Client: The target is bS16, a protein of the bacterial small ribosomal subunit, with this sequence: MSVKIRLARRGKKNAPFYHIVVSDERQPRDSSFVELVGTYDVSSKEKRVVADKERIAYWLSKGAKPTETVSKLIKNI

The starting design is this nanobody: QVQLQESGGGLVQAGGSLRLSCAASGNLSSIKSMGWYRQAPGKEREFVAGILFDGYTKYADSVKGRFTISRDNAKNTVYLQMNSLKPEDTAVYYCAVNKSLNPDREEAVDYWGQGTQVTVSS

Here is the predicted structure of the unmutated complex.
């Protein structure tokens, strides 16, 4: 099973907000994800990131591959 | 600490509706989601519905389309609107506050309500 840690777009067009999700590469079009591990509120001045560091570490240990954007977000928290 | 006060349970005929409420008080700063679980006699407790701090909702497949979870942030109160009730929905319903962004992760539930009985007669 190939899993990624990626952003999933939530929120409105003028107020972007993302979930950080673990997903299975085999079915990206269904928007199904295995686990929600964070949020990223781009619309706030703080660009607030909420991350479940324990769950992210678990999935990385199981070989999940974060996208480049996610990698930068979780390093800065 | 957190206190949870459930209300709205009762006896209803199949096809009917009930609305459960859960008012939360105390220190909620670490809570990421709130929701409802249920336990029928002789069965394990199961997730029903949950709502995150950002308004994202999640439902068990068995209730999707019939139940709606919502939240009044000003009152720190979560509601479960239960429509088209079936006898198999009969259970004790528990409000839960959860440290996880995934409200269906029972192991991350921090506080439980005392439960409110819902009985659906055929």

How does it sit?

Consultant: Mostly against the target's strands. Numbering each chain sequentially, the binder's CDR1 puts Lys32 on target Val50. In CDR2, Leu52 rests on target Leu36 and Phe53 on target Thr39. Binder Asp54 meets target Phe17 and hydrogen-bonds to His19, while binder Tyr56 lies against target Arg10, His19 and Phe33. In CDR3, Leu101 covers target Leu36 and Gly38, Asn102 hydrogen-bonds to the Leu36 backbone, and Arg105 sits by the target's like-charged Arg55. All structures here are computed, and each change is judged by a predicted interface rather than a measurement.

Client: With that as the template, what do the binder changes Y56I, L101Q and N102R do?

Consultant: The candidate ranks far lower, with no reliable pose. It gives up an aromatic ring, a nonpolar contact with target Leu36 and the asparagine that bonds to its backbone. Any of these losses could matter.

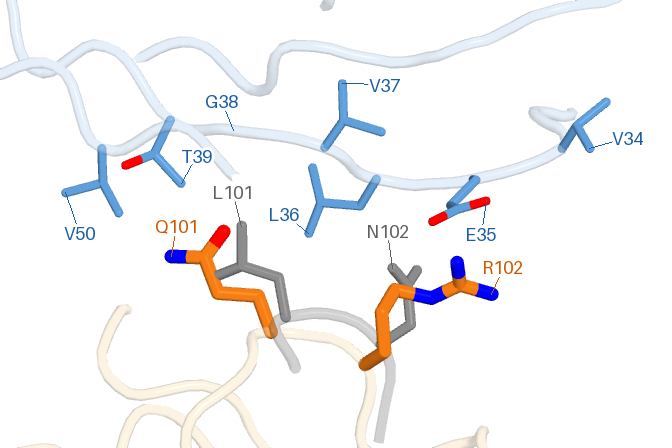
L101Q and N102R overlaid on the earlier pose near target Leu36 and Gly38, with old side chains gray, new ones orange and target residues blue. Throughout, dashed lines are the polar contacts of just the one model drawn; the text counts only contacts that most of the models share.

Client: How about K32R, M34T and L101F?

Consultant: Together they are predicted to be neutral. Binder Phe101 reaches beyond the leucine's footprint to target Val37, Thr39 and Val50 through Asp52, but binder Arg32 only grazes Val50, where lysine rests. Position 34 stays off the target. A gain and a loss may be cancelling.

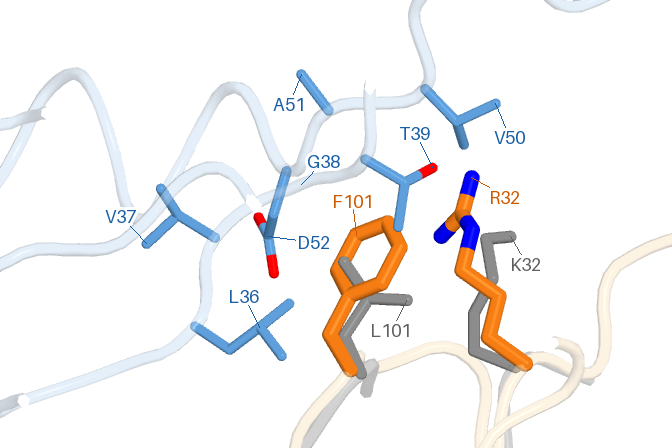
L101F and K32R beside target Leu36 through Thr39 and Val50 through Asp52.

Client: And L52V with Y56H?

Consultant: That pair ranks lower, and its placement is uncertain. Both CDR2 side chains shrink, so valine may fall short of target Leu36, and histidine may cover less of the surface around target His19 and Phe33.

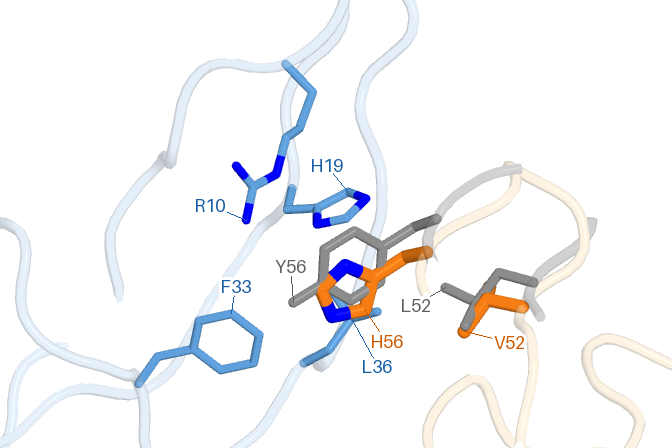
Y56H and L52V with target Arg10, His19, Phe33 and Leu36.

Client: What does F53Y do alone?

Consultant: It comes out about level. The ring stays against target Thr39 and gains a hydrogen bond there, perhaps only replacing bonds to water.

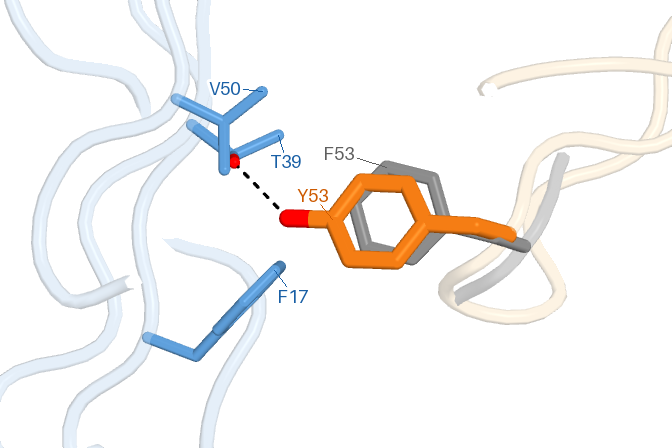
F53Y near target Phe17, Thr39 and Val50.

Client: And M34T by itself?

Consultant: The ranking is essentially unchanged, which fits a CDR1 position where neither methionine nor threonine keeps contact with the target.

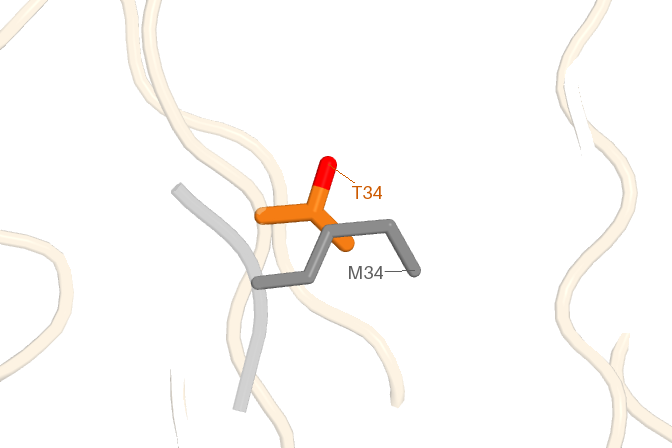
M34T, with no target residue close enough to draw.

Client: What about D54L, Y56E and L101F?

Consultant: They come out behind, without a trustworthy pose. Leucine cannot make the aspartate's hydrogen bond to target His19, and glutamate replaces a broad ring with a flexible charge. These CDR2 losses plausibly outweigh anything Phe101 offers.

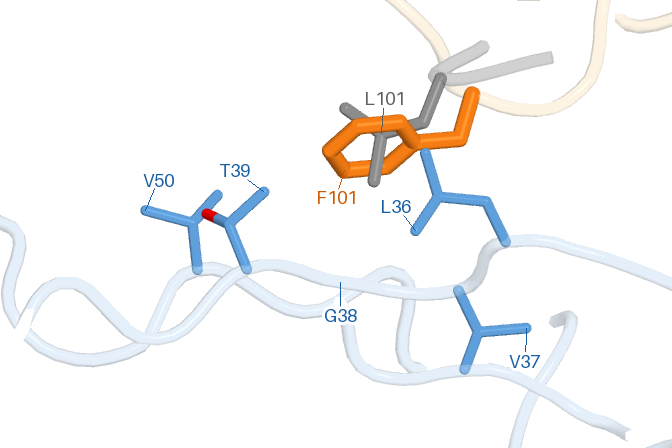
L101F beside target Leu36 through Thr39 and Val50.

Client: And F53Y, L101P and R105F?

Consultant: They are predicted to weaken binding sharply, and no dependable pose emerges. F53Y is tolerated alone, so suspicion falls on CDR3. Proline may distort the loop over target Leu36 and Gly38, and phenylalanine puts a nonpolar ring beside the charged target Arg55.

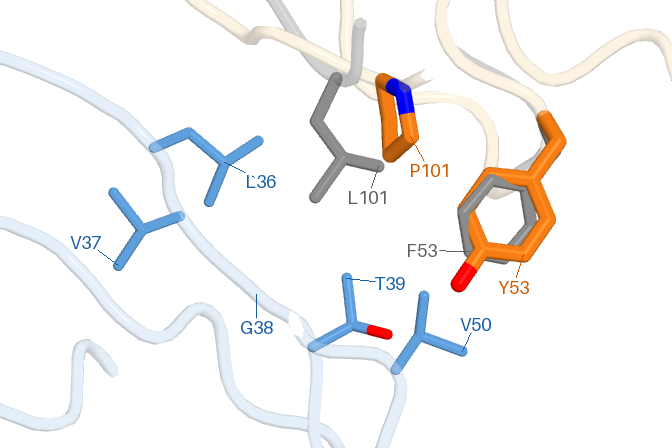
L101P and F53Y overlaid on the earlier pose near target Leu36 through Thr39 and Val50.

Client: How does L101F fare alone?

Consultant: It comes out ahead and becomes the template. Leucine covers target Leu36 and Gly38, whereas phenylalanine spans Leu36 through Thr39 and reaches Val50. Glycine has no side chain, which probably leaves room for a flat ring to lie along the strand and bury more nonpolar surface. Meanwhile, binder Tyr56 picks up target Leu36, and binder Phe53 loses target Thr39.

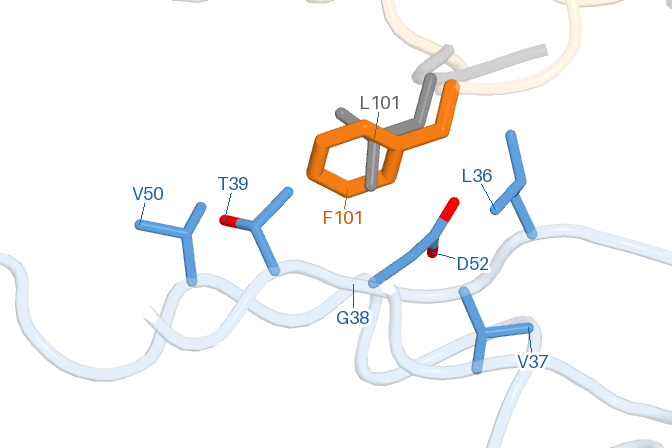
L101F with target Leu36 through Thr39, Val50 and Asp52.

Client: What happens with L28I, N98G and A108S?

Consultant: The candidate ranks lower. None of these positions holds onto the target before or after, so direct contacts don't explain it. Binder Phe53 regains target Thr39 while binder Tyr56 loses target Leu36, suggesting a shift in the loops, possibly from glycine's flexibility.

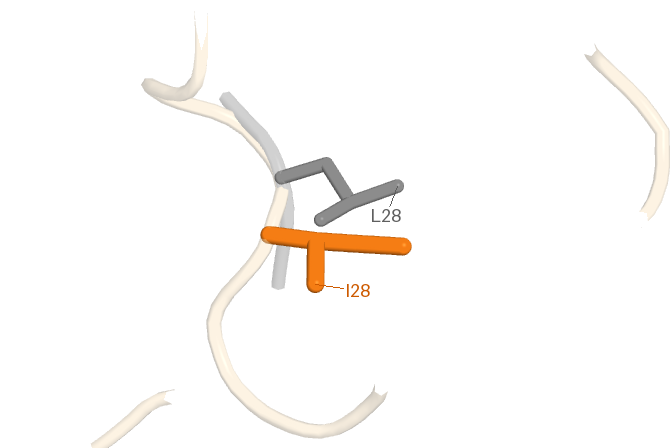
L28I, with no target residue close enough to draw.

Client: And G55T, Y56D and N102L?

Consultant: They are predicted to be strongly deleterious, leaving the pose unresolved. Aspartate cannot cover target His19, Phe33 and Leu36 as tyrosine does, and leucine lacks the amide suited to the Leu36 backbone. Binder Gly55 makes no lasting contact, but threonine there could strain CDR2.

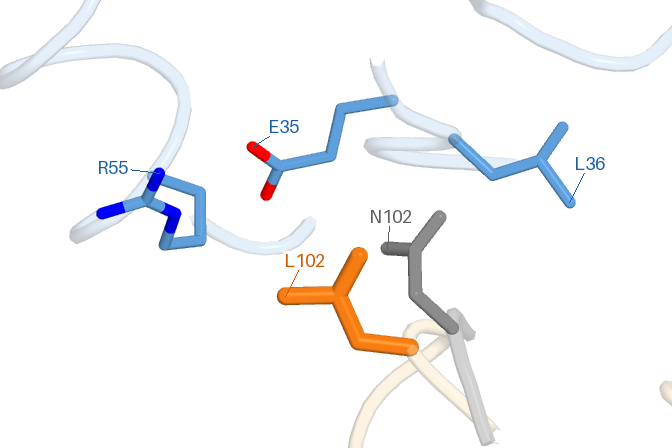
N102L overlaid on the earlier pose near target Glu35, Leu36 and Arg55.

Client: What about D54E, Y56T and F101H?

Consultant: That combination falls far behind, with no convincing placement. Glutamate keeps the charge but may overshoot target His19. Threonine is much smaller than tyrosine, and histidine brings a polar ring to the largely nonpolar patch around target Leu36 and Val50.

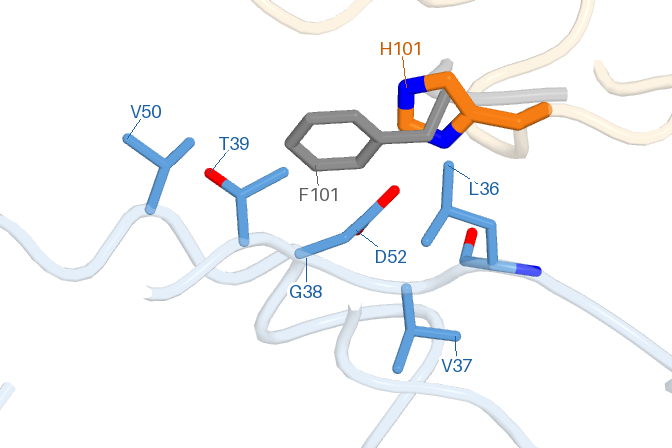
F101H with target Leu36 through Thr39, Val50 and Asp52.

Client: How do K32R, Y56I and F101I do?

Consultant: They rank much lower, and the pose is again uncertain. Binder Lys32 only brushes target Val50 in this template, so the lost rings are likelier causes. Isoleucine is hydrophobic, but its branched shape may not replace a flat face on either patch.

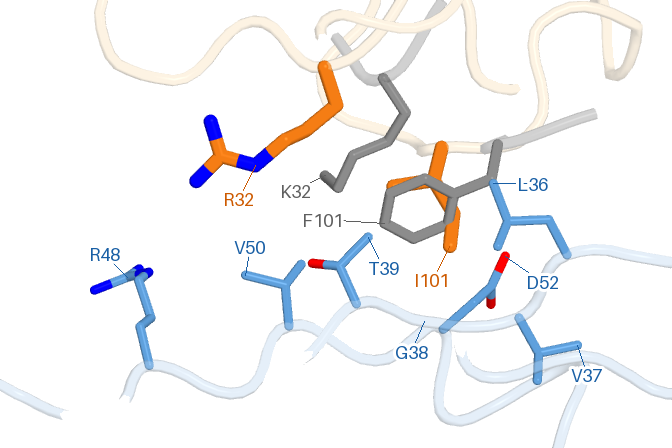
F101I and K32R near target Leu36 through Thr39, Arg48, Val50 and Asp52.

Client: And S33T, F53Y and R105K?

Consultant: These are predicted to boost binding, and all three enter the template. Binder Tyr53 rests on target Thr39 and hydrogen-bonds to it, where Phe53 has lost contact. Binder Lys105 stays near target Arg55 but no longer presses against it, possibly easing repulsion. Binder Thr33 stays off the target. F53Y alone is neutral in the starting design, so no single change can take the credit.

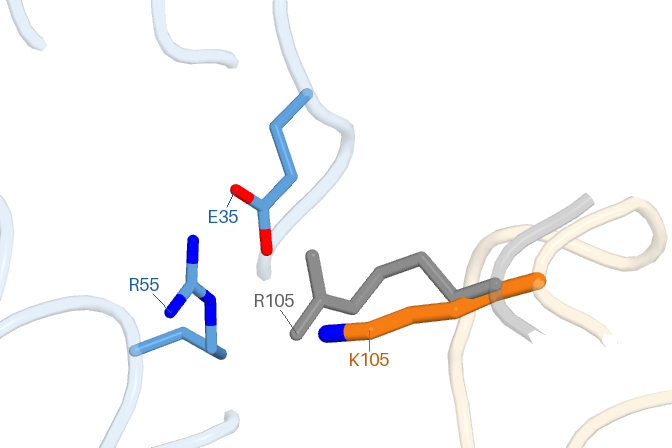
R105K with target Glu35 and Arg55.

Client: What do D54E, Y56D and N102T do?

Consultant: A large drop in binding is predicted, with no settled pose. They disturb the hydrogen bond to target His19, the ring against target Arg10, His19 and Leu36, and the bond to the Leu36 backbone. Keeping a residue acidic or polar may not preserve the necessary geometry.

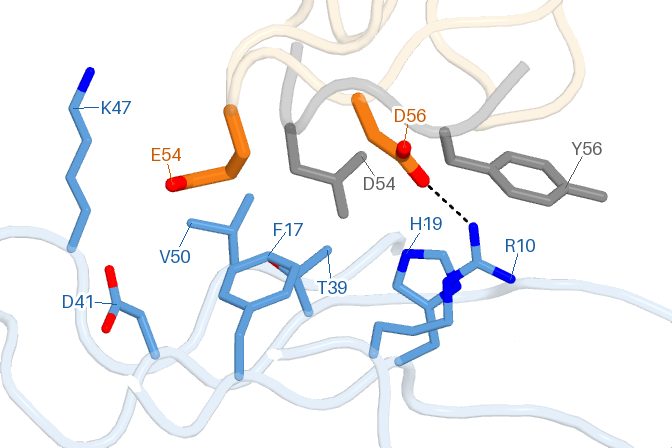
D54E and Y56D near target Arg10, Phe17, His19 and Thr39.

Client: And K99R with F101L?

Consultant: The pair comes out behind. Binder Leu101 keeps target Leu36 through Gly38 but gives up Thr39 and Val50 through Asp52, and binder Tyr56 loses target Leu36. Position 99 has no lasting contact either way. Since this reverses L101F, the smaller footprint is the likely cause.

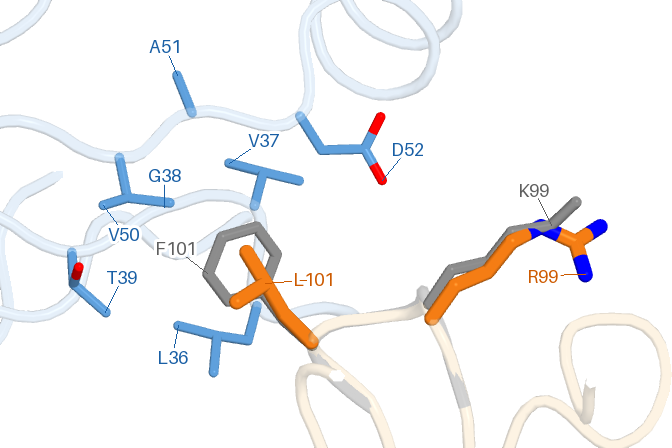
F101L and K99R beside target Leu36 through Thr39 and Val50 through Asp52.

Client: What about Y53W, K58E and A108S?

Consultant: They are predicted to diminish binding greatly, and no reliable pose is found. Tryptophan is bulkier and lacks tyrosine's hydroxyl, so it may fit poorly at target Thr39. Binder positions 58 and 108 are off the interface in the template, though the charge reversal at 58 could contribute.

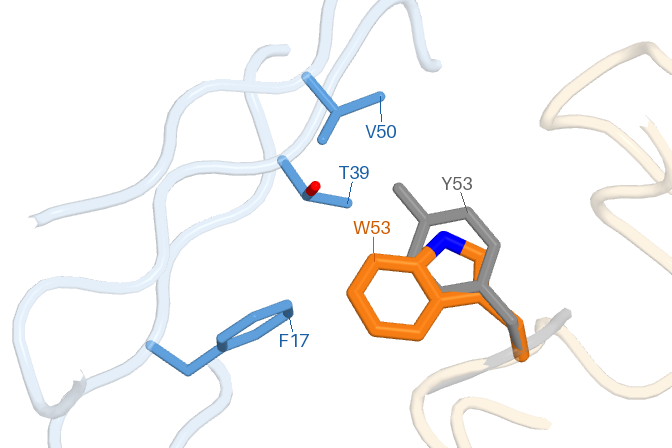
Y53W near target Phe17, Thr39 and Val50.

Client: How do K32W and N98S fare?

Consultant: They rank higher, and both join the template. Binder Trp32 settles on target Val50, which the lysine only skims, and a broad ring suits that nonpolar side chain. Binder Ser98, like the asparagine, makes no lasting contact. Tryptophan is the more evident explanation, but serine could help shape CDR3.

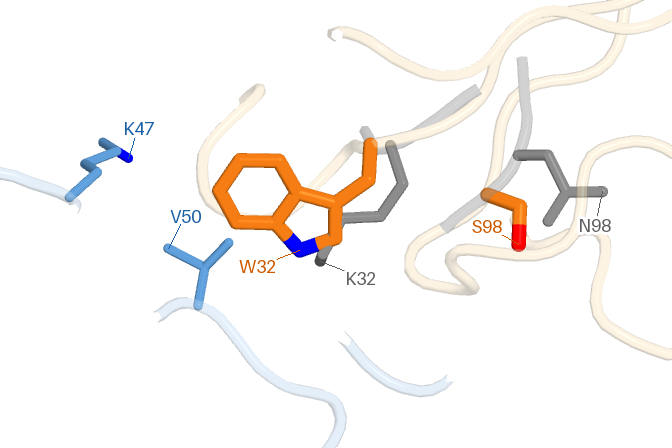
K32W and N98S with target Lys47 and Val50.

Client: And S100V, F101N and N102E?

Consultant: The candidate ranks far lower, with its placement in doubt. Asparagine removes the ring spread over target Leu36 through Thr39. Glutamate cannot donate a side-chain hydrogen bond as asparagine can, and may be repelled by target Glu35. Binder position 100 has no contact to lose.

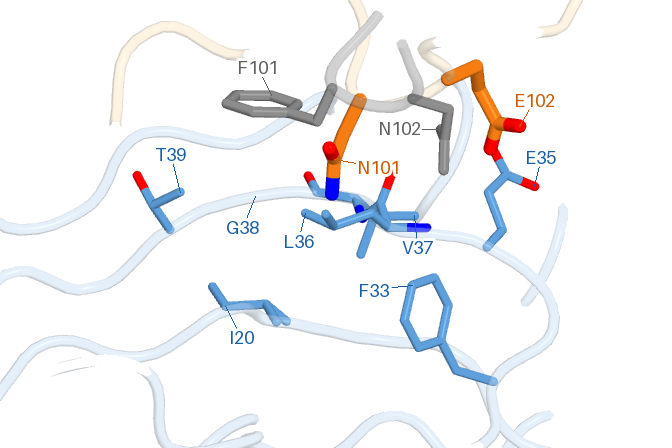
F101N and N102E overlaid on the earlier pose near target Phe33 and Glu35 through Thr39.

Client: What does Y53L do?

Consultant: It is predicted to weaken binding severely, leaving no dependable pose. Binder Tyr53 hydrogen-bonds to target Thr39 and lies against Thr39 and Val50. Leucine has neither ring nor hydroxyl. Because phenylalanine and tyrosine rank alike in the starting design, the ring may be the greater loss.

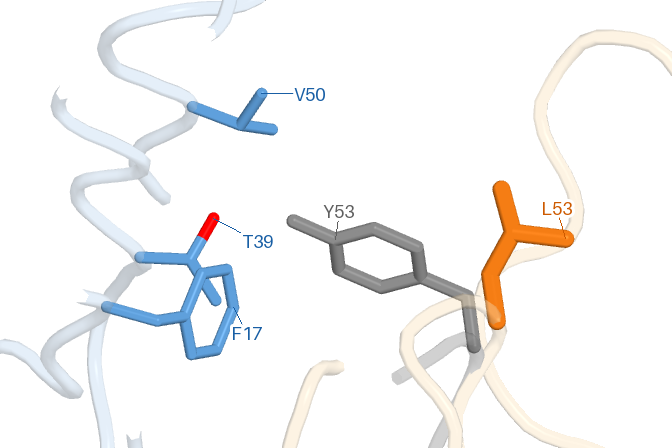
Y53L near target Phe17, Thr39 and Val50.

Client: Which design is best overall?

Consultant: The template carrying K32W, S33T, F53Y, N98S, L101F and R105K. It ranks far higher than the start, and its interface is predicted with confidence. In that model, binder Lys105 also forms a salt bridge with target Glu35, while remaining near Arg55.

Its sequence is: QVQLQESGGGLVQAGGSLRLSCAASGNLSSIWTMGWYRQAPGKEREFVAGILYDGYTKYADSVKGRFTISRDNAKNTVYLQMNSLKPEDTAVYYCAVSKSFNPDKEEAVDYWGQGTQVTVSS

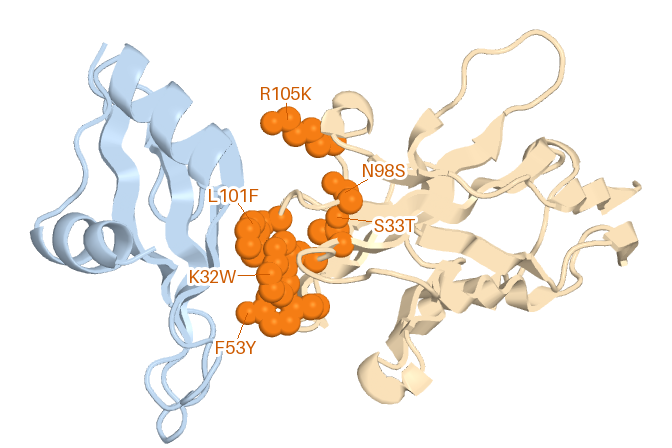
The final complex, with the target pale blue, the binder pale orange and side chains that differ from the start as orange spheres.

Client: So what does this target want from a binder?

Consultant: The predictions favor aromatic rings over its strands. The clearest case is binder Phe101, spanning target Leu36 through Thr39 and Val50 through Asp52. Beside it they favor binder Tyr53 on target Thr39 and Val50, and probably binder Trp32 on Val50.

They also favor keeping binder Tyr56 against target His19 and Leu36, binder Asp54 bonded to His19, and binder Asn102 bonded to the Leu36 backbone. Every candidate altering these three ranks lower, though always with other changes present. At binder position 105, lysine appears to suit the space between target Glu35 and Arg55.

The predictions argue against smaller, branched or polar replacements for the rings at 56 and 101, against leucine at 53, and against disturbing the hydrogen-bonding residues. Even changes away from the interface can lower the ranking.